Side-chain replacements in a nanobody against a DUF7673 protein

The starting design was a 113-residue nanobody with no reliably predicted position on its target, a DUF7673 domain-containing protein from Pseudomonadota.

Target sequence: MQMTPRQSAAYRYLLNHALVHLTDTARAAGAILLNSYNDELPNTEFKIGRFRHFDSINRANVLTYLDWLGSAPGLYPPSSDMDKLKRAWMERGWF

Starting nanobody: DVQLQASGGGSVQAGGSLRLSCVASQNVFSRYNMGWYRQVPGSQRERVALIDGGFPFYAGSVEGRFTISRDNAKNSIYLQMNNLKPEDSAVYYCRASGRRKYWGQGTQVTVSS

All structures were predicted, and every verdict on binding was computed from them, not measured. Numbering is sequential along each chain, not by an antibody scheme. Each design was made from the baseline, the best sequence so far, and compared with it.

The first design, p.Gly53Gln, added a side chain in CDR2, where the uncertain pose left glycine's contacts unknown. Predicted binding was weaker. The pose remained unsettled, so no contact explained the loss.

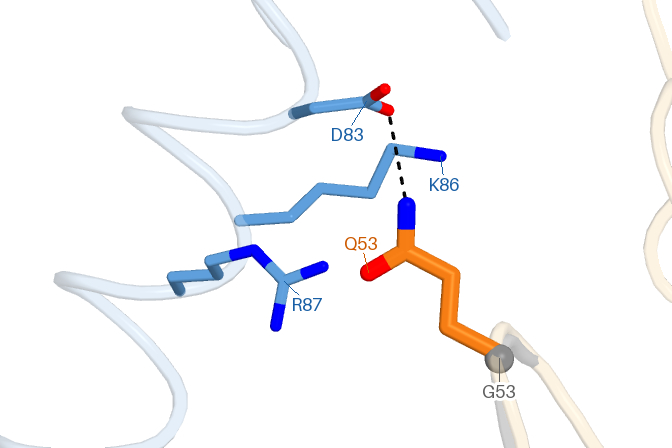
Gly53Gln near target Asp83, Lys86 and Arg87, with the old binder laid onto the new pose; in all close-ups the old side chain is gray, the new one orange and target residues blue. These views use one predicted model apiece and draw its polar contacts as dashes; the text counts only contacts that most of the models share.

In CDR3, p.Lys101Arg exchanged a lysine with no assignable partners for another cation. The calculation showed no real preference, and lysine stayed. The arginine did form salt bridges with target Asp39 and Glu40, suggesting that this acidic loop could accommodate a positive charge.

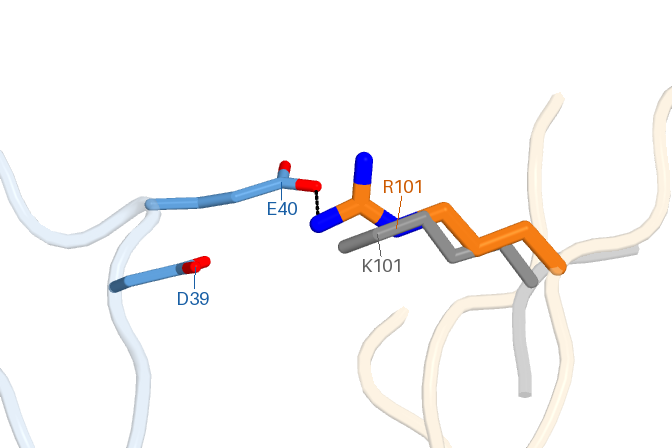
Lys101Arg with target Asp39 and Glu40.

The replacement p.Arg99Ser removed a long CDR3 side chain whose contacts were likewise unknown. Predicted binding was about the same. The nanobody still lacked a dependable placement, and arginine was retained.

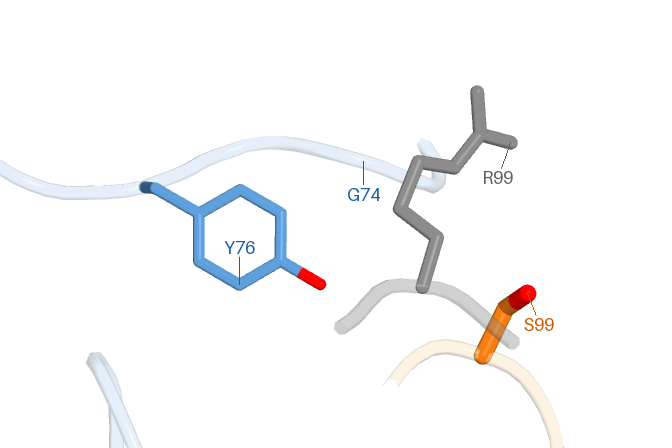
Arg99Ser with target Gly74 and Tyr76.

With p.Phe55Asp, an as yet unplaced CDR2 ring became a short acid. The calculation disfavored it. No clear pose emerged, though the loss of hydrophobic surface may have mattered.

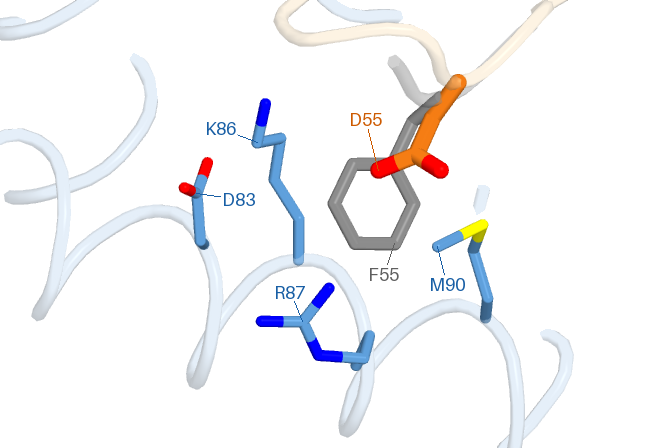
Phe55Asp with target Asp83, Lys86, Arg87 and Met90.

Next, p.Ser97Thr added a methyl group to a CDR3 serine with no established contacts. Predicted binding hardly moved, and serine stayed. The threonine only grazed target Glu40, apparently adding little.

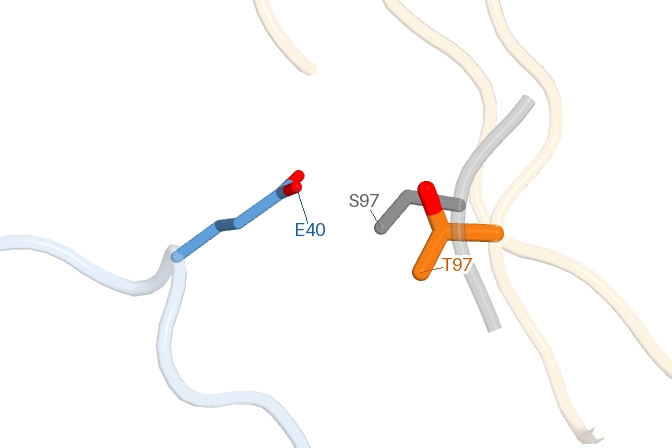
Ser97Thr with target Glu40.

Another CDR2 aromatic without defined partners was changed in p.Phe57Met. Predicted binding was weaker. The pose was again unresolved; possibly a flexible chain was a poor substitute for a flat ring.

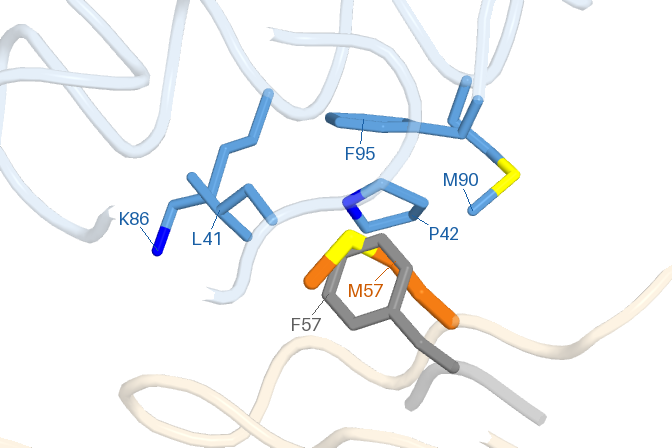
Phe57Met with target Leu41, Pro42, Lys86, Met90 and Phe95.

In p.Asp52Tyr, a CDR2 acid whose contacts could not be read became a bulky neutral residue. This was disfavored by the calculation. Without a trustworthy pose, the effects of charge and size could not be separated.

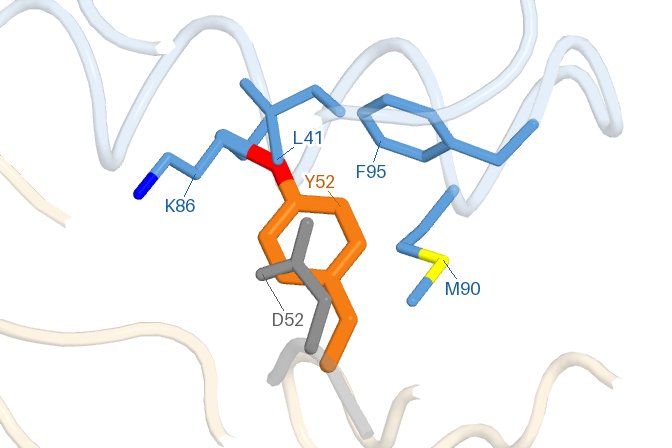
Asp52Tyr near target Leu41, Lys86, Met90 and Phe95, with the old binder laid onto the new pose.

The replacement p.Gly98Arg put a long cation in place of a CDR3 glycine with no known contacts. Predicted binding was stronger, and this became the baseline. The nanobody now had a defined pose, with Arg98 lying against Tyr76 in a target loop. Arginine packs well on aromatic rings, and replacing glycine may also have steadied CDR3.

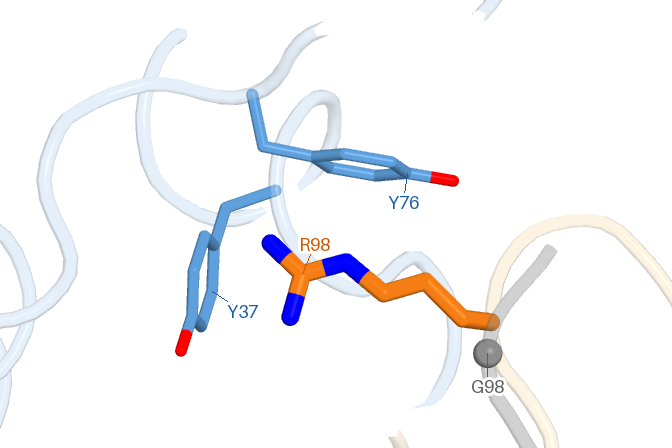
Gly98Arg with target Tyr37 and Tyr76.

On that baseline, p.Leu50Asn altered a CDR2 leucine that rested against target Glu40. Predicted binding was much weaker. The defined pose disappeared, suggesting that this spot needed nonpolar packing even though the neighbor was an acid.

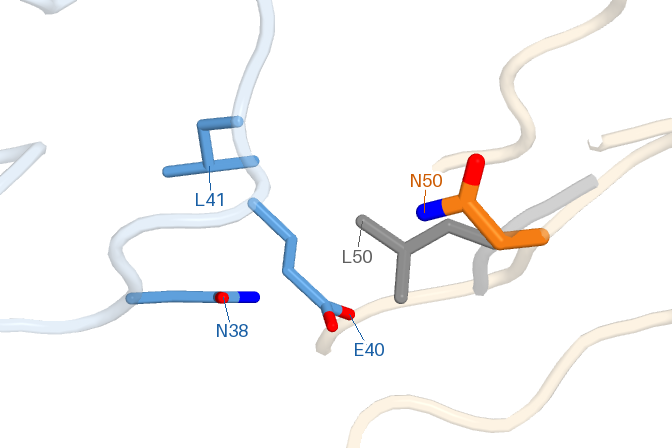
Leu50Asn with target Asn38, Glu40 and Leu41.

The design p.Phe55His changed a ring that now lay across Asp83, Lys86, Arg87 and Met90 on a target helix. The calculation disfavored it. Of those contacts, histidine kept only Met90. New packing of binder Asp52 on target Lys86 and binder Arg95 on target Glu40 did not compensate. The smaller, more polar ring probably covered the helix less well.

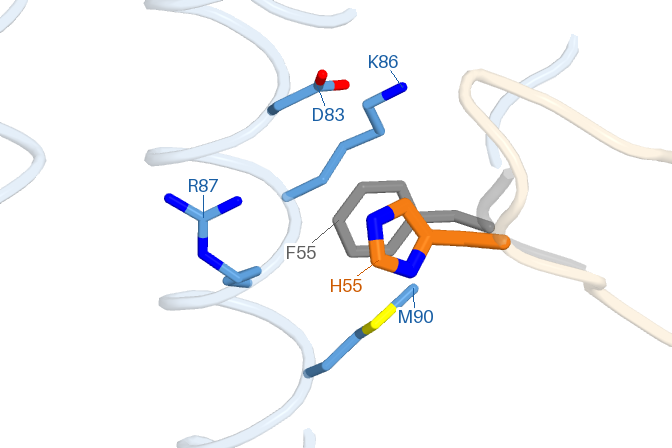
Phe55His with target Asp83, Lys86, Arg87 and Met90.

Next door, p.Pro56Lys replaced a proline that only brushed target Met90. Predicted binding was essentially unchanged, and proline stayed. Lysine was just as peripheral. Binder Asn33, Leu50 and Arg95 gained packing on target Asn38, Leu41 and Glu40, respectively, without evident benefit.

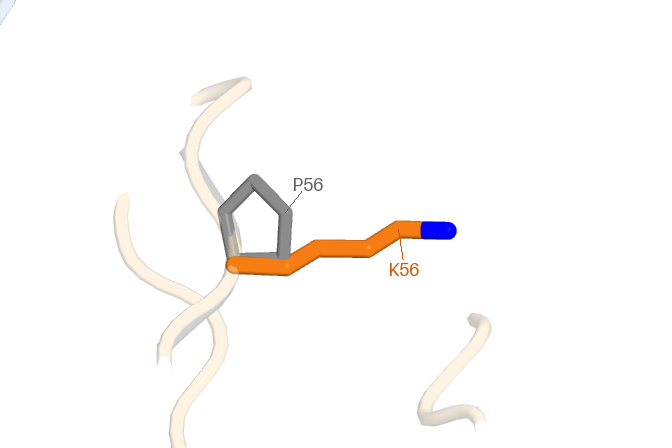
Pro56Lys, with no target residue close enough to draw.

In CDR1, p.Asn33Gln lengthened a side chain that hydrogen-bonded to target Asn38. The calculation strongly disfavored it. The nanobody could no longer be placed reliably. Since the amide was preserved, the extra methylene probably spoiled a close fit.

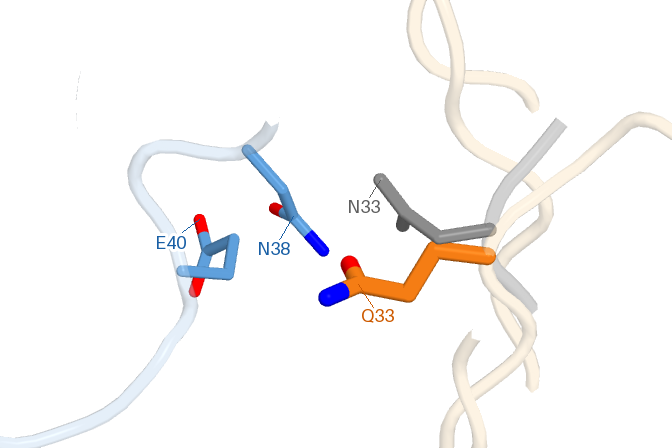
Asn33Gln with target Asn38 and Glu40.

The replacement p.Asn33Glu put an acid in place of the same partner of target Asn38. Predicted binding was far weaker. The pose again dissolved. Glutamate shares glutamine's length, which may have been enough, and negative charge near target Glu40 could have added repulsion.

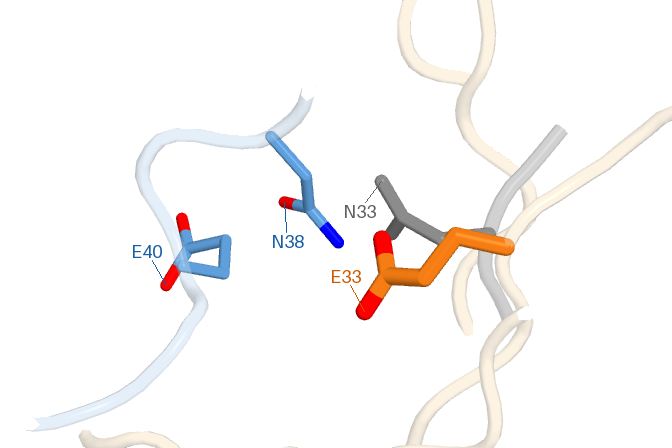
Asn33Glu with target Asn38 and Glu40.

With p.Phe55Glu, the ring spanning target Asp83, Lys86, Arg87 and Met90 became a carboxylate. Predicted binding weakened sharply. No dependable pose survived, despite the nearby positive charges. Taken with aspartate and histidine, this suggested that the helix chiefly offered a packing surface, formed by methionine and the aliphatic stems of its charged residues.

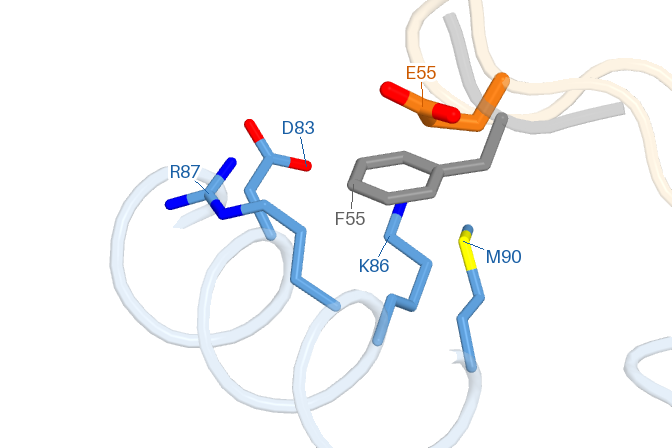
Phe55Glu with target Asp83, Lys86, Arg87 and Met90.

At the base of CDR3, p.Arg95Lys changed an arginine that formed a salt bridge with target Glu40. The calculation favored it, and it joined Arg98 in the baseline. Lysine kept the bridge, while binder Lys101 gained one to target Asp39, and binder Asn33 and Leu50 packed on target Asn38 and Leu41. The slimmer cation may have let the loop seat better, although those packing gains had also appeared with Lys56 without helping.

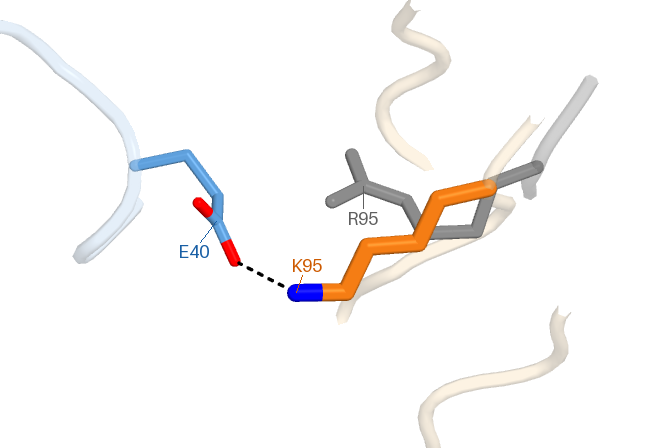
Arg95Lys with target Glu40.

The design p.Met34Leu altered a CDR1 residue with no consistent target contact. The calculation was indifferent, so methionine remained. Leucine made no lasting contact either, as expected at a position that usually faces the nanobody's core.

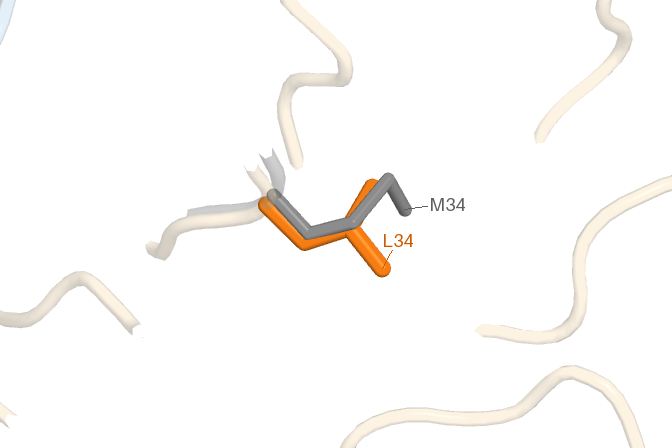
Met34Leu, with no target residue close enough to draw.

In p.Arg100Glu, the charge was reversed on a CDR3 residue that did not steadily engage the target. Predicted binding stayed level, and arginine was kept. Binder Ser97 gained packing on target Glu40, but the glutamate itself found no partner, probably explaining the tolerance.

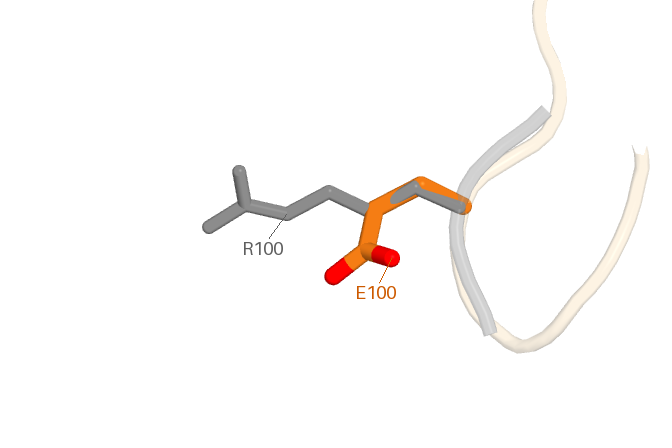
Arg100Glu, with no target residue close enough to draw.

The replacement p.Asn33Thr changed a residue that by now both hydrogen-bonded to and packed against target Asn38. Predicted binding was weaker. Threonine kept the hydrogen bond but not the packing. Binder Arg47 also lost its hydrogen bond to the target's Glu40 backbone, and binder Leu50 and Arg98 came away from target Leu41 and Tyr76. With the longer variants, this implied that asparagine's exact shape mattered.

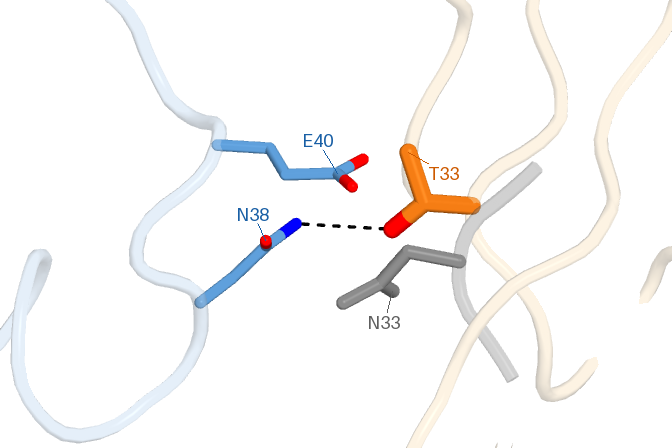
Asn33Thr with target Asn38 and Glu40.

With p.Pro56Thr, the CDR2 proline that skimmed target Met90 became a small polar residue. The calculation favored it, and it was carried forward. Threonine still only skimmed Met90, while binder Ser97 gained packing on target Glu40. The contacts did not explain the improvement, since that gain had also accompanied Glu100, and lysine here had shown that merely removing proline was insufficient.

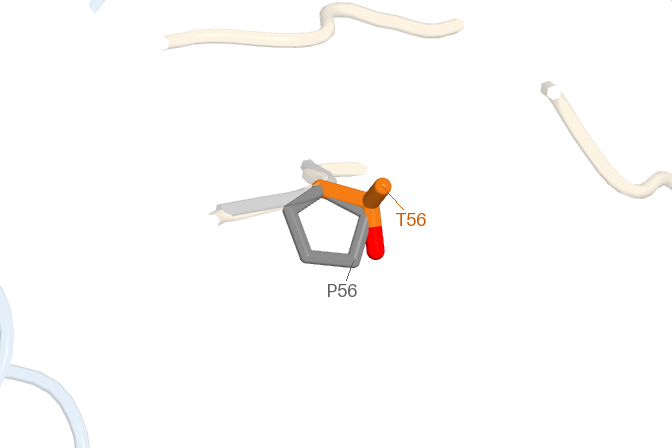
Pro56Thr, with no target residue close enough to draw.

The best design overall was p.Pro56Thr + p.Arg95Lys + p.Gly98Arg. Its predicted binding was much stronger than the starting design's, though its interface was modelled with only moderate confidence.

Final nanobody: DVQLQASGGGSVQAGGSLRLSCVASQNVFSRYNMGWYRQVPGSQRERVALIDGGFTFYAGSVEGRFTISRDNAKNSIYLQMNNLKPEDSAVYYCKASRRRKYWGQGTQVTVSS

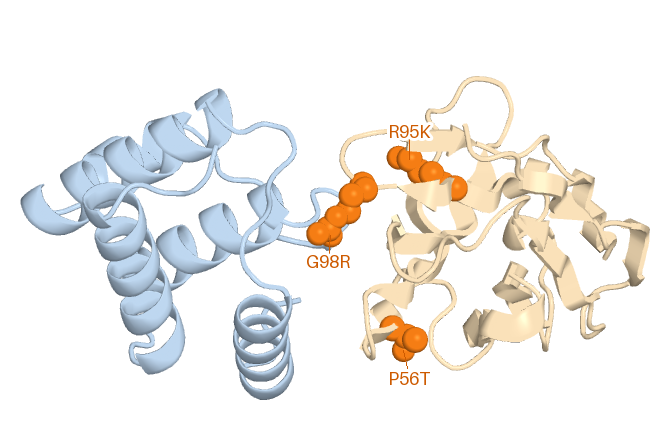
The final complex, with the target pale blue, the binder pale orange and side chains differing from the start as orange spheres.

At the target's Asn38 to Pro42 loop, the predictions favored positive charge and hydrogen bonding supported by nonpolar packing. Target Glu40 was the hub, forming salt bridges with binder Lys95 and Lys101 and hydrogen bonds with Ser97 and framework Tyr37, while framework Arg47 bonded to its backbone. Lys101 also reached target Asp39. The calculation preferred lysine to arginine at binder position 95, leucine at 50 against target Glu40 and Leu41, and asparagine at 33 against target Asn38.

Around the target's helix, the predictions favored phenylalanines at binder positions 55 and 57, the first across Asp83, Lys86, Arg87 and Met90, the second against Leu41, Pro42, Met90 and Phe95. Nearby, binder Asp52 supplied a small acid that paired with target Lys86 and hydrogen-bonded to target Asn38. Threonine was preferred at the peripheral position 56. In CDR3, arginine at 98 was favored against target Tyr76, with binder Arg99 touching target Pro73 and making a backbone hydrogen bond to Tyr76.

The changes to avoid, by these predictions, were longer or branched side chains at binder position 33, polar or acidic substitutes at 50 and 55, methionine at 57, and added bulk at 52 or 53, though the last three positions were tested only before a pose was established.